Antibody Fv design against a TACK group glucose-6-phosphate isomerase

Target sequence: MWSIIESEKIPFSSYPKGVSSIKRILEQKTVGSRRFTGFGLLEIPPGGIFPQHTHPDREEIYYVLSGSGTIMIEDKEMEAKEGLTIYVPGEFPHGMRNQTDKPLIVLFVHALV

Starting Fv: VH: QVQLVQSGAEVKKPGASVKVSCRASGYTSTSSLRHWVRQAPGQGLEWMGWSSLYDGSTNYTQKFQGRVTLTTDTSINTAYMELSRLRPDDTAVYYCARIISYILEPNEETPWGQGTLVTVSS VL: QSVLTQPPSASGSPGQSVTISCTGTSNDKRRLNYISWYQHHPGKAPKLMIYEVSKRPSGVPDRFSGSKSGNTASLTVSGLQAEDEADYYCNSLARSGQRVFGGGTKLTVL

Here is the predicted structure of the unmutated complex.
Amino acid sequence: MWSIIESEKIPFSSYPKGVSSIKRILEQKTVGSRRFTGFGLLEIPPGGIFPQHTHPDREEIYYVLSGSGTIMIEDKEMEAKEGLTIYVPGEFPHGMRNQTDKPLIVLFVHALV
Amino acid sequence: QVQLVQSGAEVKKPGASVKVSCRASGYTSTSSLRHWVRQAPGQGLEWMGWSSLYDGSTNYTQKFQGRVTLTTDTSINTAYMELSRLRPDDTAVYYCARIISYILEPNEETPWGQGTLVTVSS
Amino acid sequence: QSVLTQPPSASGSPGQSVTISCTGTSNDKRRLNYISWYQHHPGKAPKLMIYEVSKRPSGVPDRFSGSKSGNTASLTVSGLQAEDEADYYCNSLARSGQRVFGGGTKLTVL
Repeated sequence: MWSIIESEKIPFSSYPKGVSSIKRILEQKTVGSRRFTGFGLLEIPPGGIFPQHTHPDREEIYYVLSGSGTIMIEDKEMEAKEGLTIYVPGEFPHGMRNQTDKPLIVLFVHALV
Repeated sequence: QVQLVQSGAEVKKPGASVKVSCRASGYTSTSSLRHWVRQAPGQGLEWMGWSSLYDGSTNYTQKFQGRVTLTTDTSINTAYMELSRLRPDDTAVYYCARIISYILEPNEETPWGQGTLVTVSS
Repeated sequence: QSVLTQPPSASGSPGQSVTISCTGTSNDKRRLNYISWYQHHPGKAPKLMIYEVSKRPSGVPDRFSGSKSGNTASLTVSGLQAEDEADYYCNSLARSGQRVFGGGTKLTVL
């Protein structure tokens, strides 16, 4: 069955590690998705960190909605800036940090492989 | 010109702990993961885990969870591996290393430390 | 847990070619795209010989080559020299995000 979700009614919550917050807009269980396990927003405040991690059995897409920062994939740093799309197979360690004075807002999607 | 220099050999009794250091020289802040690998006598290479010099995150194999602690000191570009409740079968050469899936720049280095022999005997 | 299986030994005479296999399980097929090979002489640190299946780092002779077919990666050492006598390990990134080494292959040059 299809779903319509009002993202503005879903609050941000603290991410367990580092200094960032997450809004989980779509979860596999709540909509009955076959492959999509999540869709939402990640907010990394100035000086914040979304620590490096891996996701077994998932792959991820990030899209930088606003702000800028640094993306780490394995041992490589790359600039994350507005409009950038990043594809990451879940076995690769990946994380982000915000060394700027403005919030970094990132859309995320993750799906089963 | 990147080098990983490890602390010297150690002899320990069963039940003790050991802490091996791994200092990078010539290394920039762009290398974030430090891997730890060991080789017991007559055995192959065994991956233990990594720690991030960038954000302090870690990943261990389940075999070593609860006994291994990987830490970092970014002020001196050094990673540490501490193994507790040592057993005689923990006798091995312990390596720190940079291990990556692909090389993005033609002259990227993938250094290994010289190895640290840890001997555990009664 | 991921497993990479290698033959325990291989041998060849000077000037010959030897191929060492590294076989993953069906669960590891896509991760074999990131197979690396390490050469390990006793008493020294391991040295990266091949990465991304078939690429050589700077300074590795072109007589070392790598390939993959299905769930098996291969290291081929051509023009064998005495200095090639060593242990060889394949390595890959498991689906857990952890590194896995094969059991190792002792290459003897006869």

The site was mostly loops, with acidic Asp57, Glu74, Asp75 and Glu91 alongside Gln52, Lys76 and the hydrophobic Phe92 and Pro93. Binder residues are marked HC (heavy chain) or LC (light chain) and numbered sequentially along each chain; unmarked residues are the target's. All structures and affinity changes were computed, not measured, and came from how a structure prediction model rated each interface. Each mutant was compared with the parent, the best design up to then.

HC Ser52Asp was expected to leave affinity about the same. Aspartate kept serine's hydrogen bond to Gln52 and also rested against that residue, while HC Tyr54 lost contact with Met72. The starting design remained the parent.

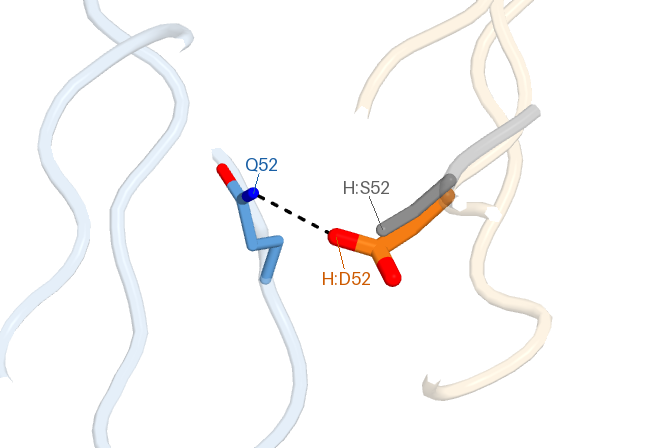
HC Ser52Asp beside Gln52, with the old side chain gray, the new one orange and target residues blue. Here and below, any dashes link polar atoms that lie close in one sampled model; the discussion ignores those that don't recur across predictions.

HC Ser31Ala/Tyr102Arg was expected to enhance affinity and became the parent. HC 31 only grazed Asp75 either way. Tyrosine had lain against Phe92, whereas arginine lightly touched Glu74 and Lys76, and HC Leu33 lost its packing with Asp75. These contacts did not explain the gain, though a positive charge may have suited the acidic surface.

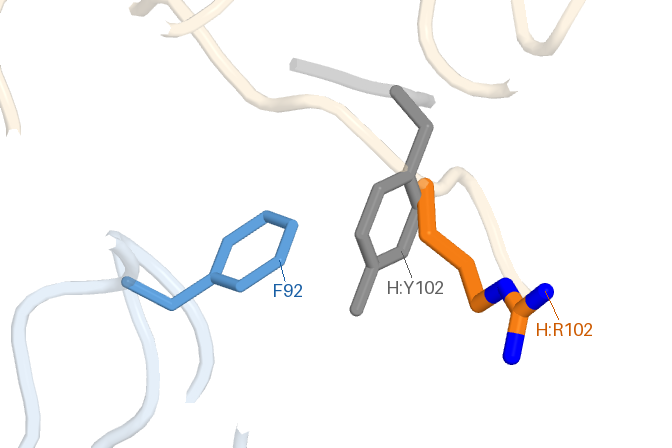
HC Tyr102Arg with target Phe92.

With HC Ser52Ala, affinity was expected to rise, and the change was kept. Alanine gave up the hydrogen bond to Gln52 for a faint contact, and HC Tyr54 again left Met72. Since aspartate had preserved that bond without benefit, a small nonpolar side chain seemed the better fit.

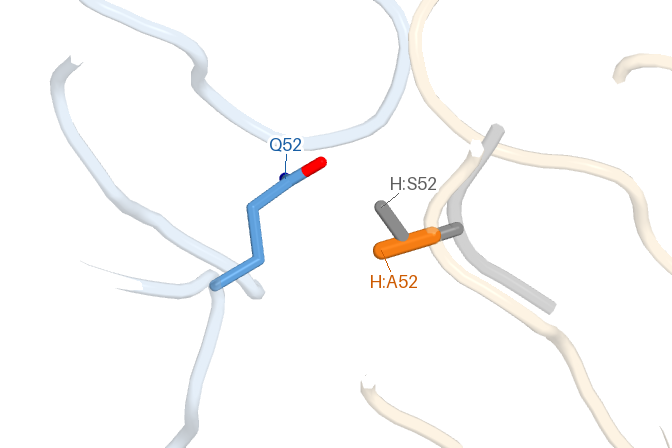
HC Ser52Ala with target Gln52.

HC Ser101Asn/Leu104Lys was expected to reduce affinity and was dropped. Asparagine kept the backbone bond to Glu74 but lost serine's side-chain bond. Lysine hardly reached Lys76, where leucine had packed, possibly because like charges repel. HC Ala31 and HC Arg102 gained backbone bonds, but HC Ser32 lost its bonds to Gln52, Glu74 and Asp75.

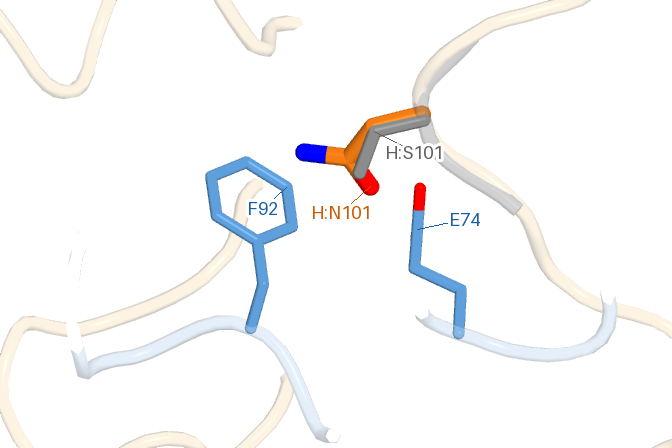
HC Ser101Asn with target Glu74 and Phe92.

For HC Tyr27Leu/LC Gly97Leu, the expected result was a large loss of affinity, and the parent stood. HC Tyr27 had only skimmed Asp75, and LC Gly97 had skimmed Thr54 and Glu91. The mutant could not be placed reliably, so its contacts were unknown. Replacing glycine may have strained CDR-L3.

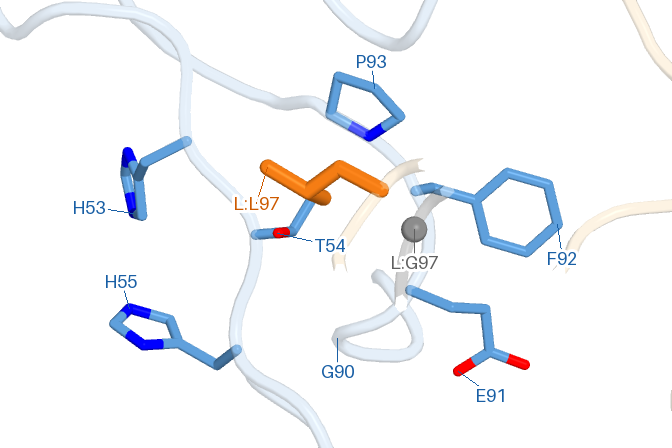
LC Gly97Leu laid onto the parent's pose, near target His53, Thr54, His55 and Gly90 to Pro93.

HC Ile100Leu/Ser101Ala/Leu104Asp/LC Ala94Pro was expected to enhance affinity, and all four changes were carried forward. HC Asp104 replaced packing against Lys76 with a salt bridge, and HC Leu100 reached Glu74 as well as Asp75. HC Ala101 lost the side-chain bond to Glu74 but kept the backbone bond and the Phe92 contact. LC 94 still only brushed Glu91. Backbone bonds formed from HC Arg102 to Glu74 and from LC Arg95 to Asp57, while HC Ser32 released Gln52 and Glu74. Better charge pairing and a stiffer CDR-L3 were plausible causes, but neither was tested alone.

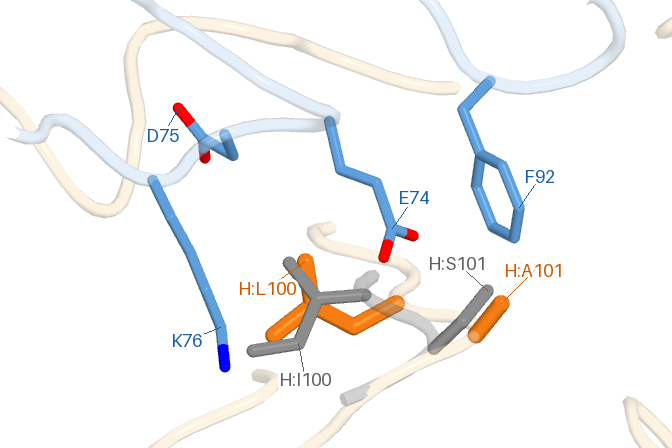
HC Ser101Ala and HC Ile100Leu with target Glu74, Asp75, Lys76 and Phe92.

A steep fall in affinity was expected from HC Ala52Pro/Ile99Thr, which was discarded. In the parent, HC Ala52 now sat against Gln52, and HC Ile99 grazed Glu74. No dependable pose emerged. Proline may have distorted CDR-H2, or threonine may have weakened the base of CDR-H3.

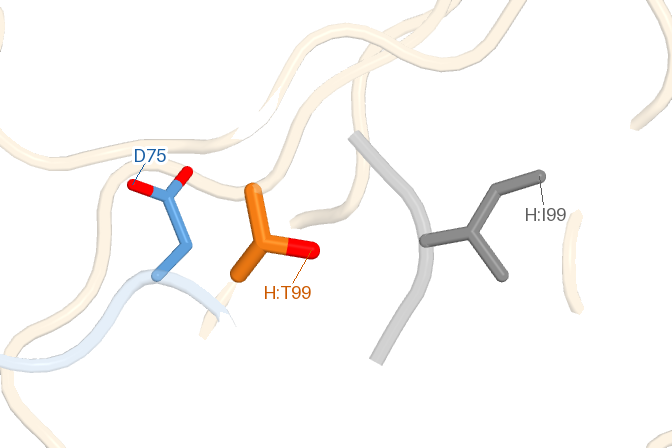
HC Ile99Thr laid onto the parent's pose, near target Asp75.

HC Leu33Asn/Arg102His/Asp104Glu/LC Gly97Asn was expected to reduce affinity greatly and was not kept. HC Asn33 bonded to Gln52 and Glu74 but gave up leucine's Pro93 contact and backbone bond to Asp75. HC His102 touched Phe92 but lost the backbone bond to Lys76, and the longer HC Glu104 made no salt bridge there. LC Asn97 bonded to Thr54, while LC Arg95 lost its backbone bond to Asp57. The new polar contacts apparently did not offset these losses.

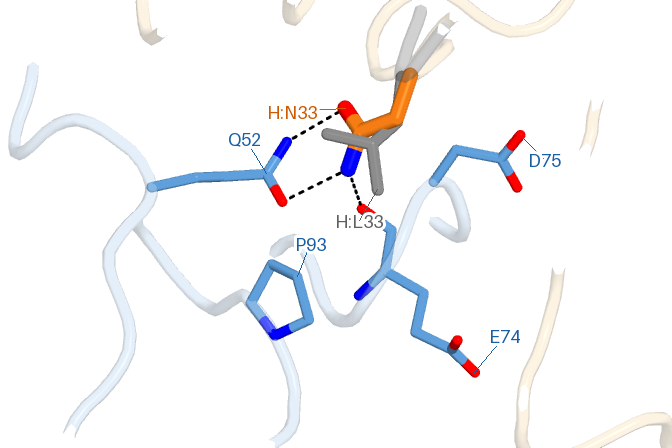
HC Leu33Asn with target Gln52, Glu74, Asp75 and Pro93.

HC Ser29Leu/Asp55Leu/Ala101Val/LC Arg95His was rejected, with affinity expected to drop sharply. HC Leu55 traded Pro51 and a bond to the Gln52 backbone for contact with Ile49. LC His95 lost arginine's hold on Asp57 and Val113, probably being too short and too weakly charged. HC Val101 kept alanine's contacts, and HC 29 lost its faint touch on Asp75.

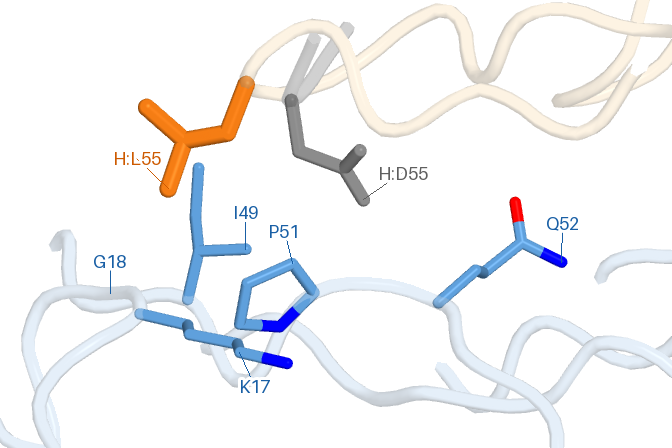
HC Asp55Leu with target Lys17, Gly18, Ile49, Pro51 and Gln52.

Made alone, LC Gly97Asn was expected to reduce affinity, so glycine stayed. Where glycine had merely brushed Glu91, asparagine bonded to Thr54 and pressed against Pro56 and Glu91, and LC Arg31 gained a salt bridge to Glu91. However, the backbone bond between LC Arg95 and Asp57 was lost again. The loop's shape seemed to matter more than the added contacts.

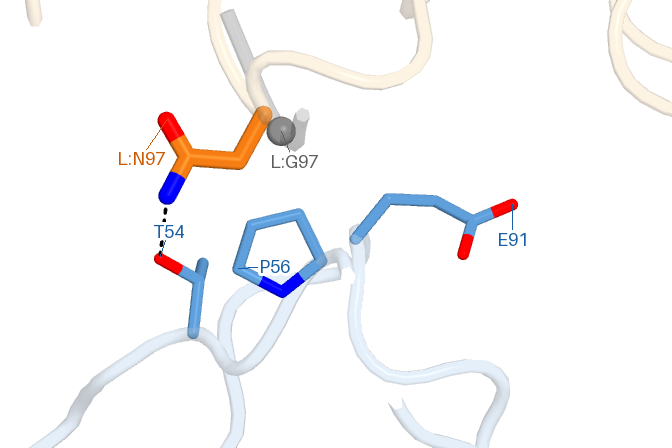
LC Gly97Asn with target Thr54, Pro56 and Glu91.

Lower affinity was expected for HC Ser29Phe/Ala52Asp/Ser57Ala/Asn107Asp, and it was set aside. The Fv took a different pose, in which HC 52 and HC 57 both left Gln52 and HC Asp52 formed a salt bridge with Lys102. Neither HC Phe29 nor HC Asp107 made steady contact. Weakening the CDR-H2 grip on Gln52 may have allowed the shift.

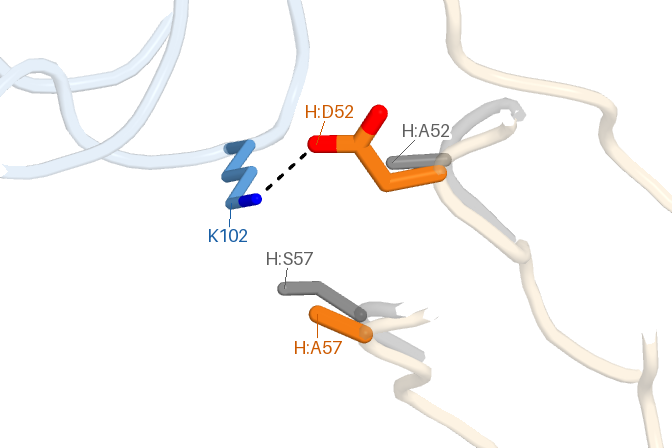
HC Ala52Asp and HC Ser57Ala near target Lys102, with the parent laid onto the new pose.

HC Ser29Lys/Ala101Asn/LC Pro94Thr/Arg95Lys was expected to weaken affinity markedly, leaving the parent in place. LC Lys95 kept the Asp57 salt bridge but lost the backbone bond and the Val113 contact, suggesting that charge alone was not enough. HC Asn101 added a bond to Glu74 as HC Arg102 lost its own. HC 29 and LC 94 remained marginal.

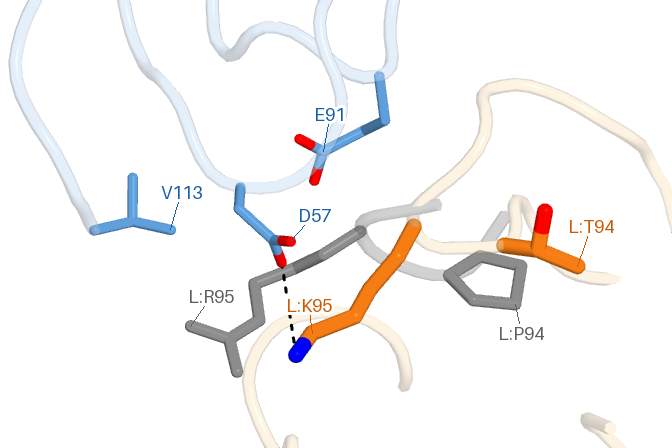
LC Arg95Lys and LC Pro94Thr with target Asp57, Glu91 and Val113.

With HC Thr30Tyr/Arg98Tyr/Ala101Asn/LC Arg95Lys, much lower affinity was expected, and nothing was carried forward. The model found no trustworthy placement. HC Thr30 had made no steady contact, but HC Arg98 had paired with Asp75, a salt bridge tyrosine cannot form. The other two changes had also appeared in the preceding mutant, so the cause stayed open.

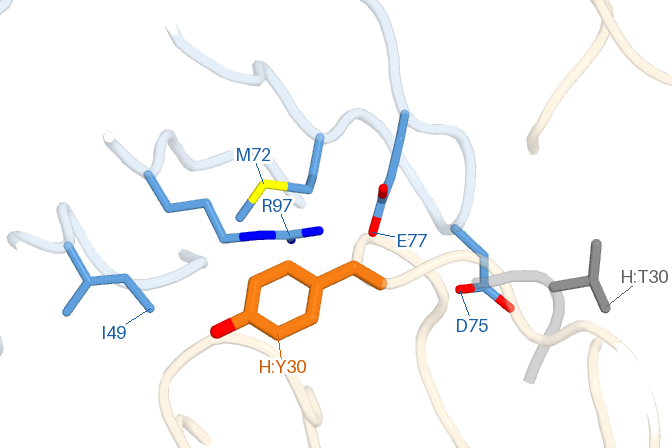
HC Thr30Tyr laid onto the parent's pose, near target Ile49, Met72, Asp75, Glu77 and Arg97.

HC Tyr54Trp/Ser57Phe/Ile99Met/LC Ser96Gly was expected to reduce affinity substantially and was dropped. HC Trp54 reached Met72, Glu77 and Arg97, where tyrosine had only grazed Ile49. HC Phe57 exchanged serine's bond to the Gln52 backbone for contact with Lys17, while HC 99 and LC 96 stayed peripheral. HC Ala52 lost Gln52 and HC Arg102 lost Glu74, so the bulky rings may have displaced CDR-H2.

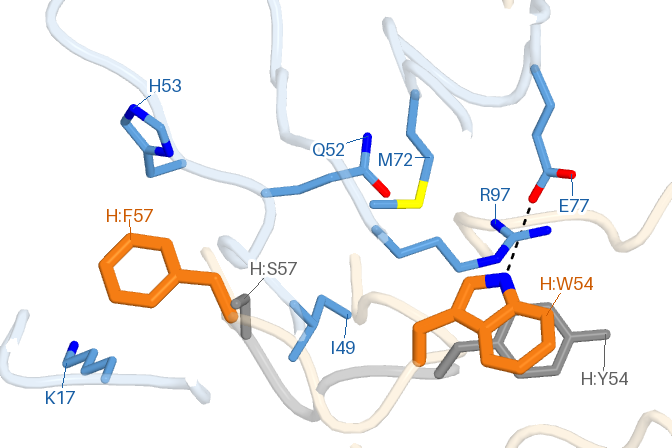
HC Tyr54Trp and HC Ser57Phe with target Lys17, Ile49, Gln52, His53, Met72, Glu77 and Arg97.

A decline in affinity was expected from HC Ser57Ala/Asp104Leu, and the parent was retained. Alanine still touched Gln52 but could not bond to its backbone. Leucine lay against Lys76 without pairing its charge, and that lysine now sat close to the like-charged HC Arg98. Either loss could have been responsible.

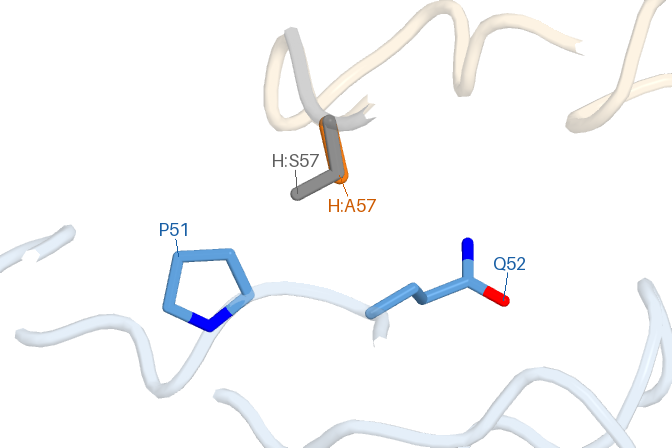
HC Ser57Ala with target Pro51 and Gln52.

HC Leu33Tyr/Arg98Ser/LC Leu93Pro/Arg95Val was expected to cut affinity severely and was discarded. The pose changed, and the salt bridges from HC 98 to Asp75 and LC 95 to Asp57 were gone. LC Pro93 lost leucine's contacts with Glu91 and Phe92, and HC Tyr33 bonded to Gln52 but left Glu74 and Pro93. Too few anchors probably remained to hold the original orientation.

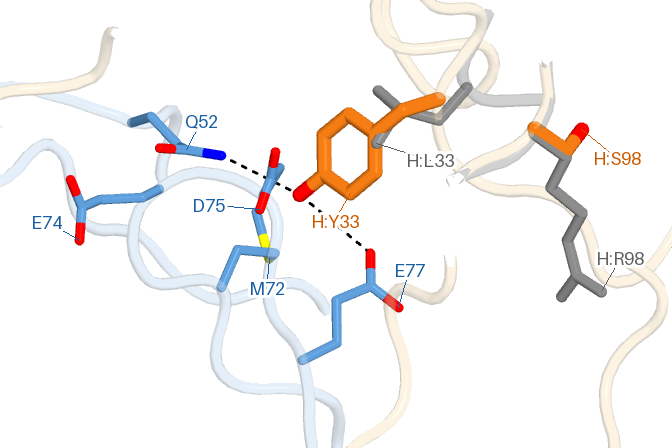
HC Leu33Tyr and HC Arg98Ser near target Gln52, Met72, Glu74, Asp75 and Glu77, with the parent laid onto the new pose.

The reversion HC Ala31Ser was expected to have little effect on affinity, and alanine stayed. Serine turned a faint contact with Asp75 into a hydrogen bond, and HC Ser32 regained Gln52. This indifference suggested that HC Tyr102Arg had supplied the earlier pair's gain, although the background had since changed.

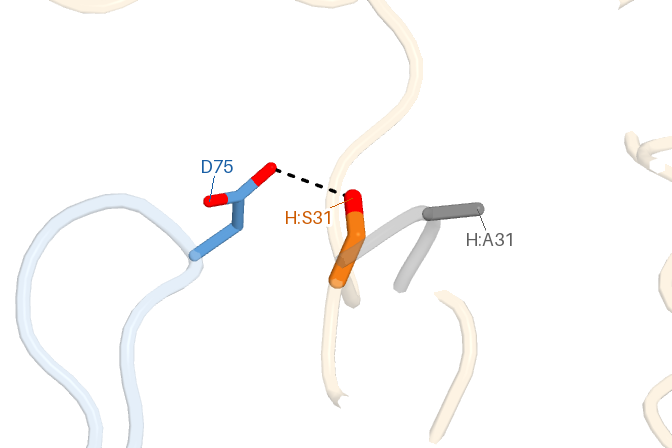
HC Ala31Ser with target Asp75.

The best design carried HC Ser31Ala/Ser52Ala/Ile100Leu/Ser101Ala/Tyr102Arg/Leu104Asp/LC Ala94Pro. Its interface was modelled with confidence, and its affinity was expected to be far higher than that of the starting Fv.

Final Fv: VH: QVQLVQSGAEVKKPGASVKVSCRASGYTSTASLRHWVRQAPGQGLEWMGWSALYDGSTNYTQKFQGRVTLTTDTSINTAYMELSRLRPDDTAVYYCARILARIDEPNEETPWGQGTLVTVSS VL: QSVLTQPPSASGSPGQSVTISCTGTSNDKRRLNYISWYQHHPGKAPKLMIYEVSKRPSGVPDRFSGSKSGNTASLTVSGLQAEDEADYYCNSLPRSGQRVFGGGTKLTVL

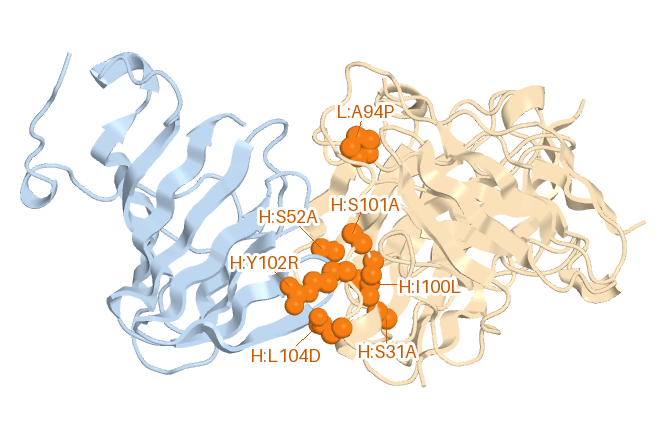
The final complex, with the target pale blue, the binder pale orange and side chains that differ from the start as orange spheres.

The predictions favored matched charges around the stretch from Glu74 to Lys76: HC Arg98 for Asp75, LC Arg99 for Glu74, and HC Asp104 and HC Glu108 for Lys76. Backbone bonds from HC Ser32, HC Leu33, HC Ala101 and HC Arg102 held the same stretch, and LC Arg95 anchored Asp57. HC Leu33, HC Trp50, LC Tyr34 and LC Leu93 supplied hydrophobic cover for Phe92 and Pro93. Around Gln52, the preference was for alanine at HC 52 and short hydrogen-bonding side chains at HC 55 and HC 57. Several of these residues were never varied, or were changed only in combination.

The predictions argued against replacing LC Gly97 and, less directly, against replacing LC Arg95 or HC Arg98, enlarging HC 101, placing a positive charge at HC 104 or adding bulk to CDR-H2. Extra side-chain hydrogen bonds were a poor guide to expected affinity, especially when they came at the cost of backbone bonds.